Student: What chemical problem does this site on the archaeal UPF0310 protein ENG66_05495 pose?

Tutor: It mixes small hydrophobic side chains and aromatic rings with long basic residues and exposed backbone. A binder has to cover the greasy parts while giving the polar groups partners.

Student: The target sequence is: MDYWLCVTNQDNWRVVVSRGIWGVSERFRRSIELVKPGDKLVFYLVQEKHEGELVPSRVVGVMSVVSEPFVDKRKIFKPAGSAGEEIFPYRVRVKKELIPKGWVEFKPLVDKLKFIKNKQYWTGALRRAMVKIPKEDYELLVQELKKVS

The starting minibinder is: MNLTKEQQKELAFAAWDSKMQGNLEPLKPVVNKHPGILSGYTLEEYYEFMERYFKENPEEQPF

Predicted structure:
């Protein structure tokens, strides 16, 4: 059983929750090809501006993987930011495991997370759609998510 | 702006990281490497550059 941090935005997190599908671009195909049924995906959302309010980088939930990786070109995701026509065709099916009512701000956790090697430039570890994380980091993030349930 | 393709990529990712971290730490070393070219721009101008870069190079997006 492996644990992954998945990087996306609010709009595409809504797609993950509503459609039960996670997808990545060609750049991250090799990462998602390592994903298998039973793996856990912790979702991280980039900082965004919503209705004039800045919403910080945050952890929002956990999904369980329920399929092998597959390719699907149907347009269900929105392109990220100014990214143009990306459709995120490399996919896995997922089901809800822990979807709290709140969210957990990510920056205060950086010093406690082992997968973050450079604490001053911590977003360097998040320049990718998927990052495999140690079980200890997964458990810390789950504990924090339960506090906002 | 008289940047090579590699310098444009470096600036775009530094701007993305600075936006995501809420601080200028990723941008500072990149701007300081090219002070005659990059000094005098506002933070919003770096973000606009970043957005144009990823619109023109969608395969390079962080996610």

How do they meet?

Tutor: Every structure and binding verdict here comes from calculation, not measurement. On the binder's first helix, D17 forms a salt bridge with target R127, and Q21 hydrogen-bonds around target T123. The binder's tail ends in F63, nestled among target V7, T8, N9, V46, A80 and A129. We'll call the best design so far the template.

Student: I claim E51M+Q61M+F63H binds better than the template. Agree or disagree?

Tutor: Disagree; it is predicted to bind far worse, with no reliable pose. In the template, E51 grazes target S82, while Q61 rests on target A83 and bonds through its backbone to R27. A polar histidine may suit F63's largely nonpolar pocket poorly, but the substitutions can't be separated.

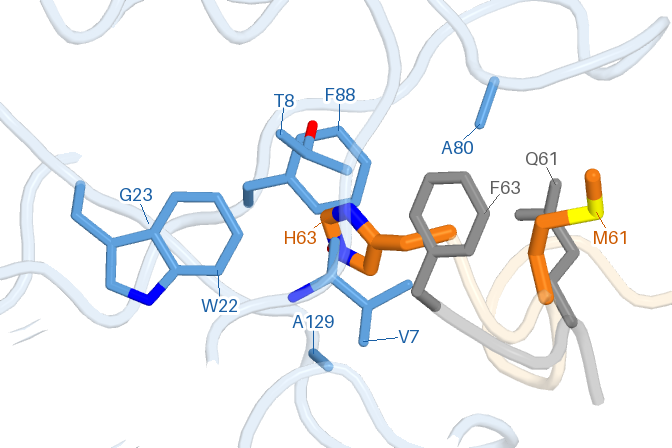
F63H and Q61M with target V7, T8, A80 and A129, showing old side chains in gray, new ones in orange and target residues in blue. Only one of the repeated predictions is pictured each time, with dashes for its possible hydrogen bonds; the description keeps to bonds found in a majority of the models.

Student: Rate F54M as positive, negative or null for affinity.

Tutor: Negative, the prediction says, and the pose becomes uncertain. F54, on the third helix, only brushes target S82, so contacts don't explain this. Its ring may support the binder's own fold.

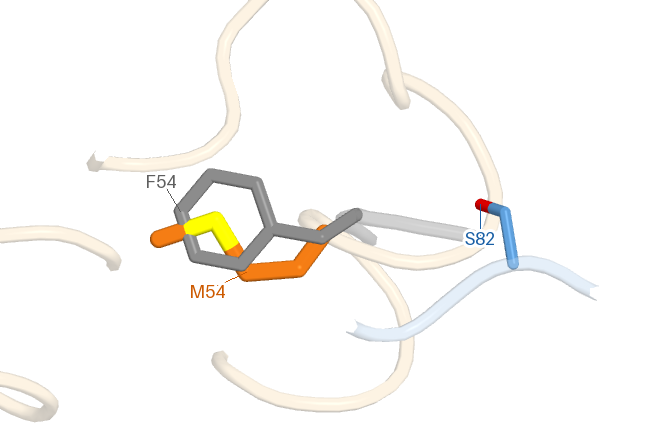
F54M beside target S82.

Student: What is your best estimate: does N23W+P29A strengthen, weaken or preserve binding?

Tutor: Strengthens, by this prediction, so it becomes the template. Loop residue N23 hardly reached target K107; W23 lies against target K107, W122 and T123 and hydrogen-bonds to the Q120 backbone. A29, in the second helix, gains contact with target Y121. Nearby, binder Q21 trades target K107 for Y44, and binder M20 swaps packing on target Q47 and T123 for a backbone bond to Q47. The broad indole plausibly helps, though neither substitution appears alone.

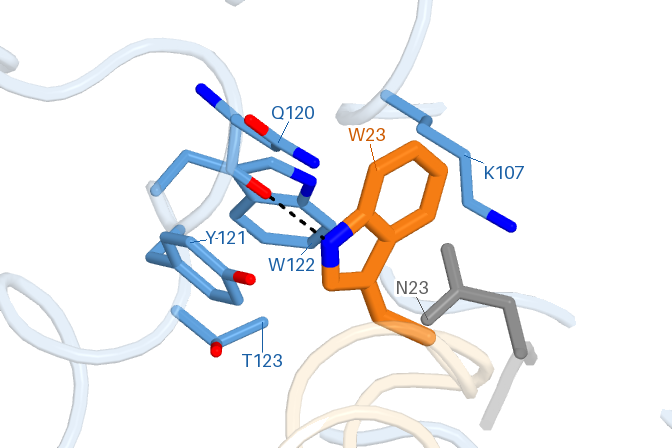
N23W with target K107, Q120, Y121, W122 and T123.

Student: Suppose I say F54H beats this template. Do you agree?

Tutor: No; predicted binding is far worse, with no dependable placement. Again, the slight touch on target S82 explains little. Since flexible methionine and polar histidine both lose, I infer that this position needs a large hydrophobic ring.

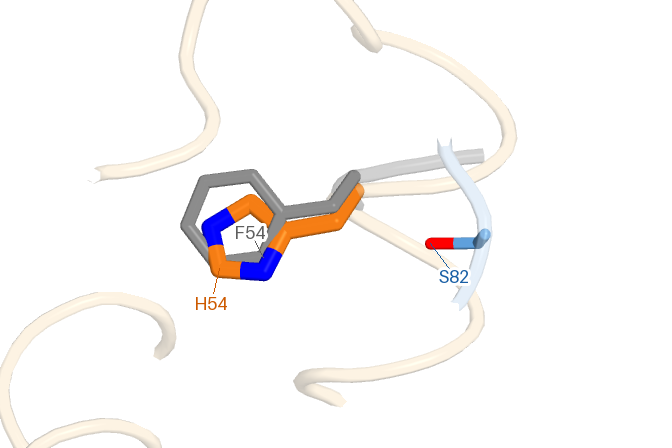
F54H beside target S82.

Student: Is D17E+Q21E+E51D positive, negative or null?

Tutor: Strongly negative in the model, which finds no convincing complex. D17 bonded to target T123 and R127, Q21 to target Y44 and the L126 backbone, and E51 merely skimmed target S82. Glutamate lengthens position 17 and removes the hydrogen-bond donor at 21; either could disrupt that network.

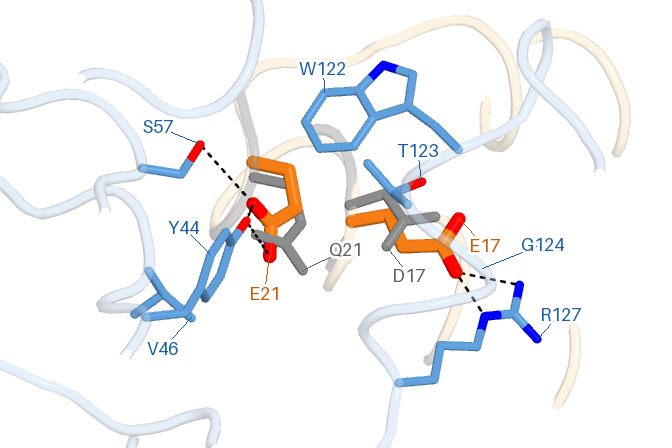
Q21E and D17E with target Y44, W122, T123 and R127.

Student: Would A14S strengthen, weaken or preserve binding?

Tutor: Weaken it, by the computed estimate. Both side chains sit at the fringe of target R127, while binder A29 loses its contact with target Y121. Serine may destabilize the first helix, but the local contacts offer no explanation.

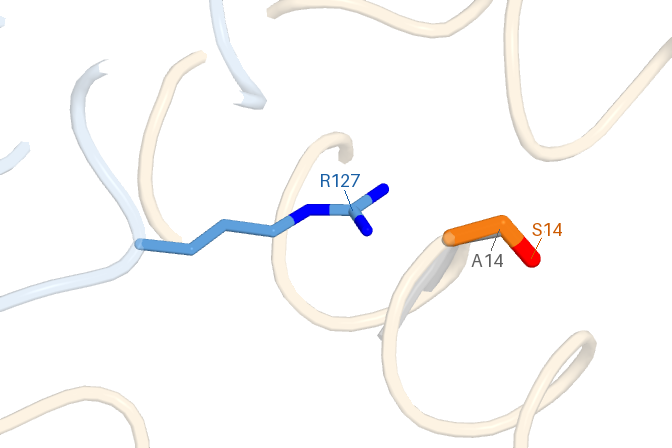
A14S near target R127.

Student: My next claim is that A14F+E59Y improves on the template.

Tutor: I disagree; it is expected to bind far worse, and its pose is unresolved. A14 lay just within reach of target R127, and tail residue E59 of target R27. A ring may crowd position 14, or losing an acid near arginine may hurt; neither is established.

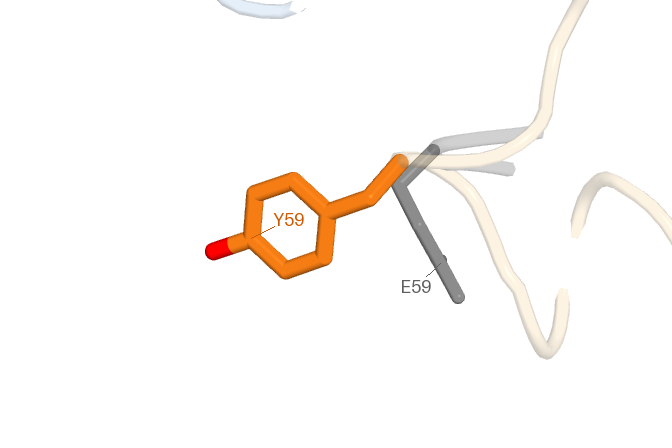
E59Y, with no target residue close enough to draw.

Student: How do you rate W23D+Q61D+F63I?

Tutor: Heavily negative for predicted affinity, without a trustworthy pose. It removes the indole from target K107 and W122, the phenyl ring from the pocket by target V7, and the glutamine from target A83. So much lost surface could explain it, with no single culprit identifiable.

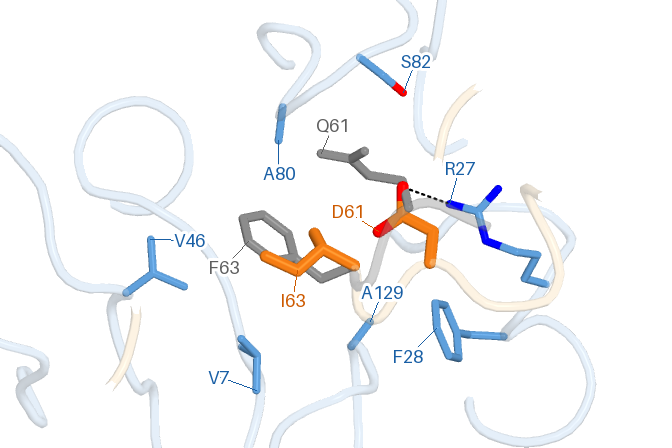
F63I and Q61D with target V7, R27, V46, A80 and A129.

Student: What is your estimate for Q21D?

Tutor: It sharply weakens modelled binding, leaving no credible arrangement. Q21 fitted against target Y44 and T123, bonding to Y44 and the L126 backbone. Aspartate is shorter, charged and unable to donate a hydrogen bond, probably a poor match for this enclosed spot.

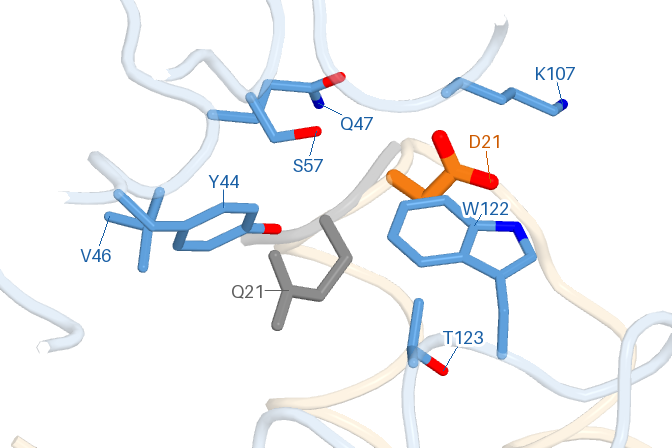
Q21D with target Y44, V46, W122 and T123.

Student: Agree or disagree: F13L+F63W is the better binder.

Tutor: Disagree; the prediction is far worse, and the docking is uncertain. F13, on the first helix, leaned on target R127, and F63 occupied the pocket by target V7, V46 and A129. Leucine offers less surface and tryptophan may be too big, but this candidate can't distinguish the two.

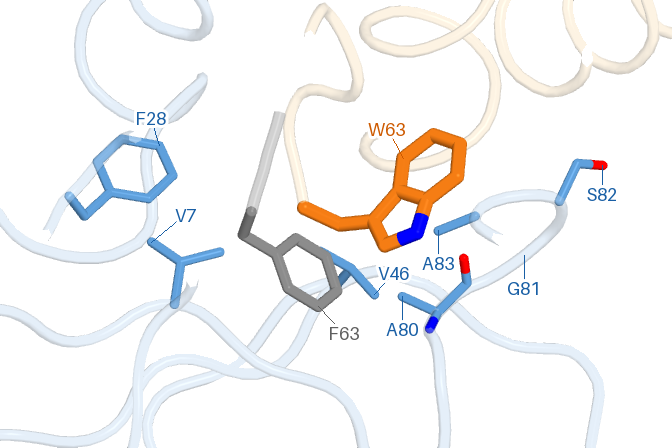
F63W laid onto the earlier design's pose, with target V7, F28, V46 and A80.

Student: Positive, negative or null for K19M?

Tutor: Very negative, as computed, with no settled binding mode. K19, on the first helix, bonded to target Q47 through its backbone, which methionine could also do. The contacts leave this unexplained; lysine's charge may matter within the binder.

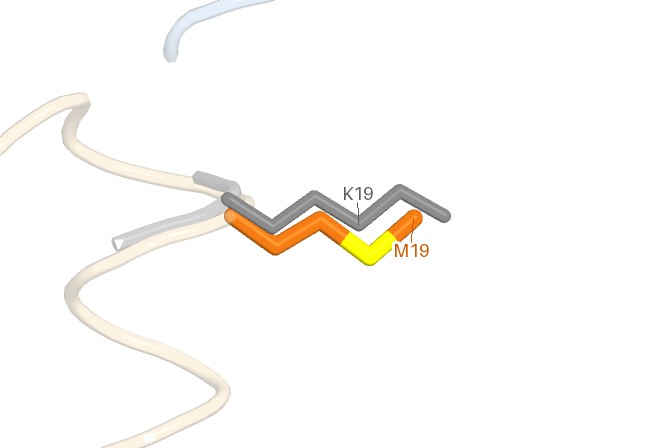
K19M, with no target residue near enough to show.

Student: Does Q61Y strengthen, weaken or preserve binding?

Tutor: It strengthens predicted binding and joins the template. Y61 keeps the backbone bond to target R27 and extends its packing from target A83 to A80 and G81. A flat ring probably suits this loop because such small residues let it lie close.

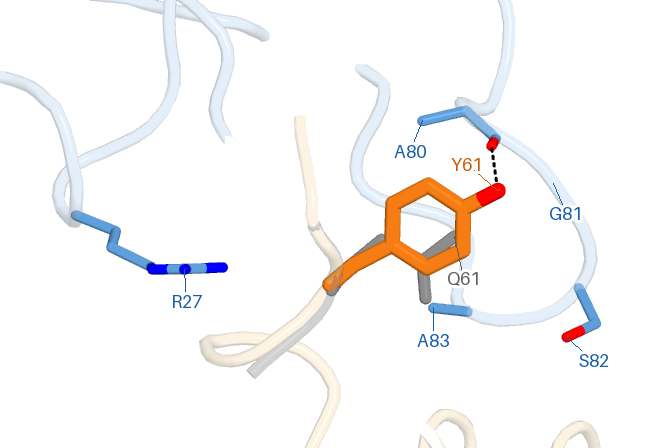
Q61Y with target R27, A80, G81, S82 and A83.

Student: I claim P35A is better still.

Tutor: Agreed, it is predicted to bind better, and we carry it forward. Neither residue has a lasting target contact, so the interface doesn't say why. Alanine may relieve a constraint that proline imposes on the second helix.

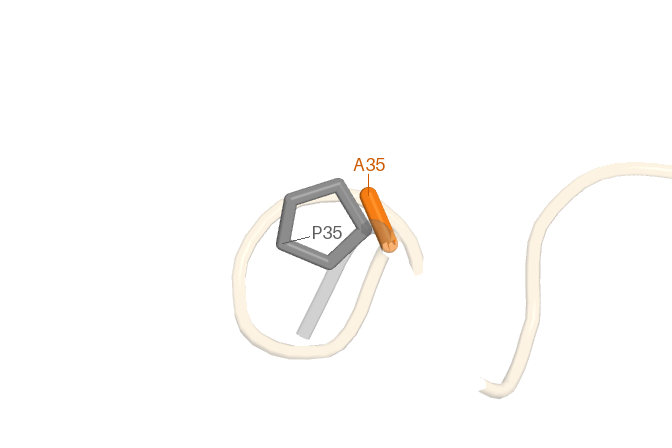
P35A, with no target residue within drawing range.

Student: Rate F13L+S18A+K55R for affinity.

Tutor: Positive, according to the model, and all three enter the template. Contacts hardly change: L13 still rests on target R127, while A18 and R55, like their predecessors, just graze target Q47 and S82 respectively. Better helix stability is one guess, with no credit assignable. Leucine's acceptability here does point toward F63W as the trouble in F13L+F63W.

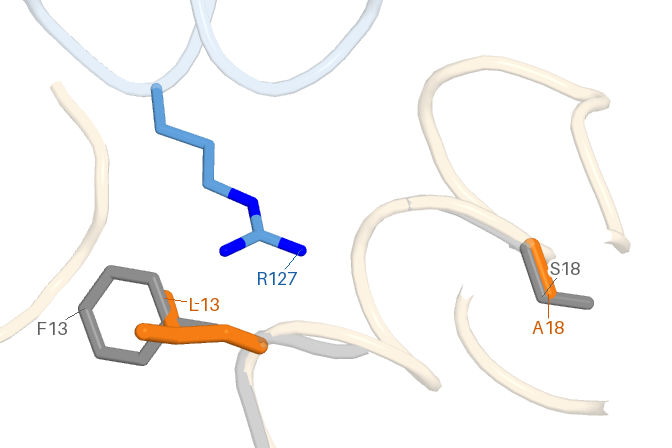
F13L and S18A with target R127.

Student: And your best estimate for Q21S?

Tutor: Greatly weakened binding, by this prediction. S21 touches target W122 but gives up the bond to target Y44 and the packing on Y44 and T123. Binder G22 also loses its backbone bond to target K107. Serine is neutral, so together with aspartate it suggests that reach matters here.

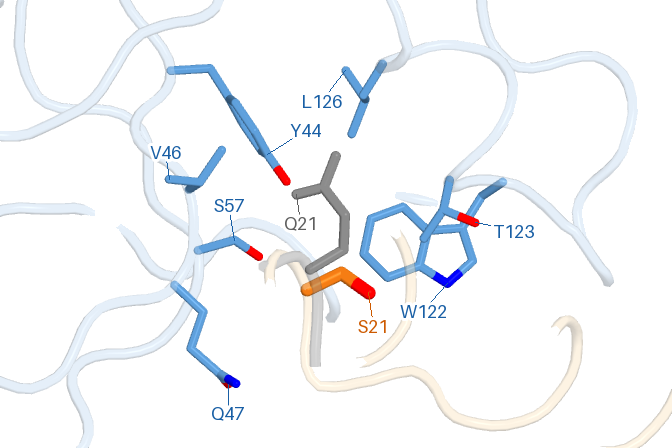
Q21S with target Y44, W122, T123 and L126.

Student: Would you agree that M20W+W23I+P26L outdoes the template?

Tutor: No; computed binding is far worse, and no pose is convincing. M20 sat against target V46 with a backbone bond to Q47, W23 covered target K107, W122 and T123, and P26, in the second helix, met target Y121. Isoleucine lacks the indole's breadth and donor, but added bulk at 20 or 26 could also be responsible.

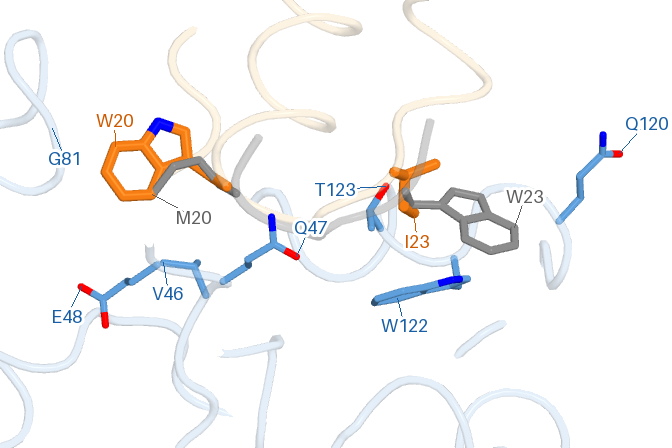
W23I and M20W with target V46, Q47, Q120, W122 and T123.

Student: Which design comes out best overall?

Tutor: The one carrying F13L+S18A+N23W+P29A+P35A+K55R+Q61Y. It is predicted to bind far better than the start, with a confidently modelled interface. Its sequence is: MNLTKEQQKELALAAWDAKMQGWLEPLKAVVNKHAGILSGYTLEEYYEFMERYFRENPEEYPF

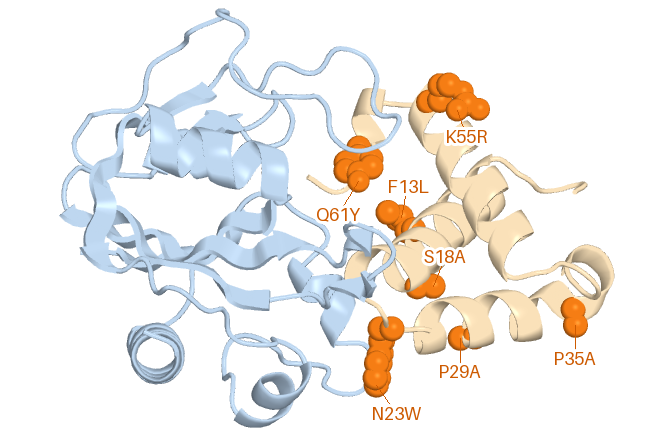
The final complex, with the target pale blue, the binder pale orange and side chains that differ from the start as orange spheres.

Student: So what does this target want from a binder?

Tutor: The predictions favor two contact regions. In one, binder Q21 supplies a long, neutral amide for target Y44 and T123, flanked by the short acid D17 for target R127 and the broad indole of W23 over target K107 and W122. Hydrophobic L13, M20 and P26 cover target R127, V46 and Y121 respectively.

In the other, the binder's tail bonds through its backbone to target R27 and R128, lays Y61's ring on target A80 and A83, and tucks F63 into the pocket by target V7, V46 and A129. The evidence is cleanest for Q21 and Y61, since D17, W23 and F63 change only alongside other residues.

The predictions also favor alanine at binder positions 14 and 35, and keeping K19 and F54, although their side chains contribute little direct contact. They argue against shortening Q21 or making it acidic and, less certainly, against giving up W23 or replacing F63 with something more polar, branched or larger.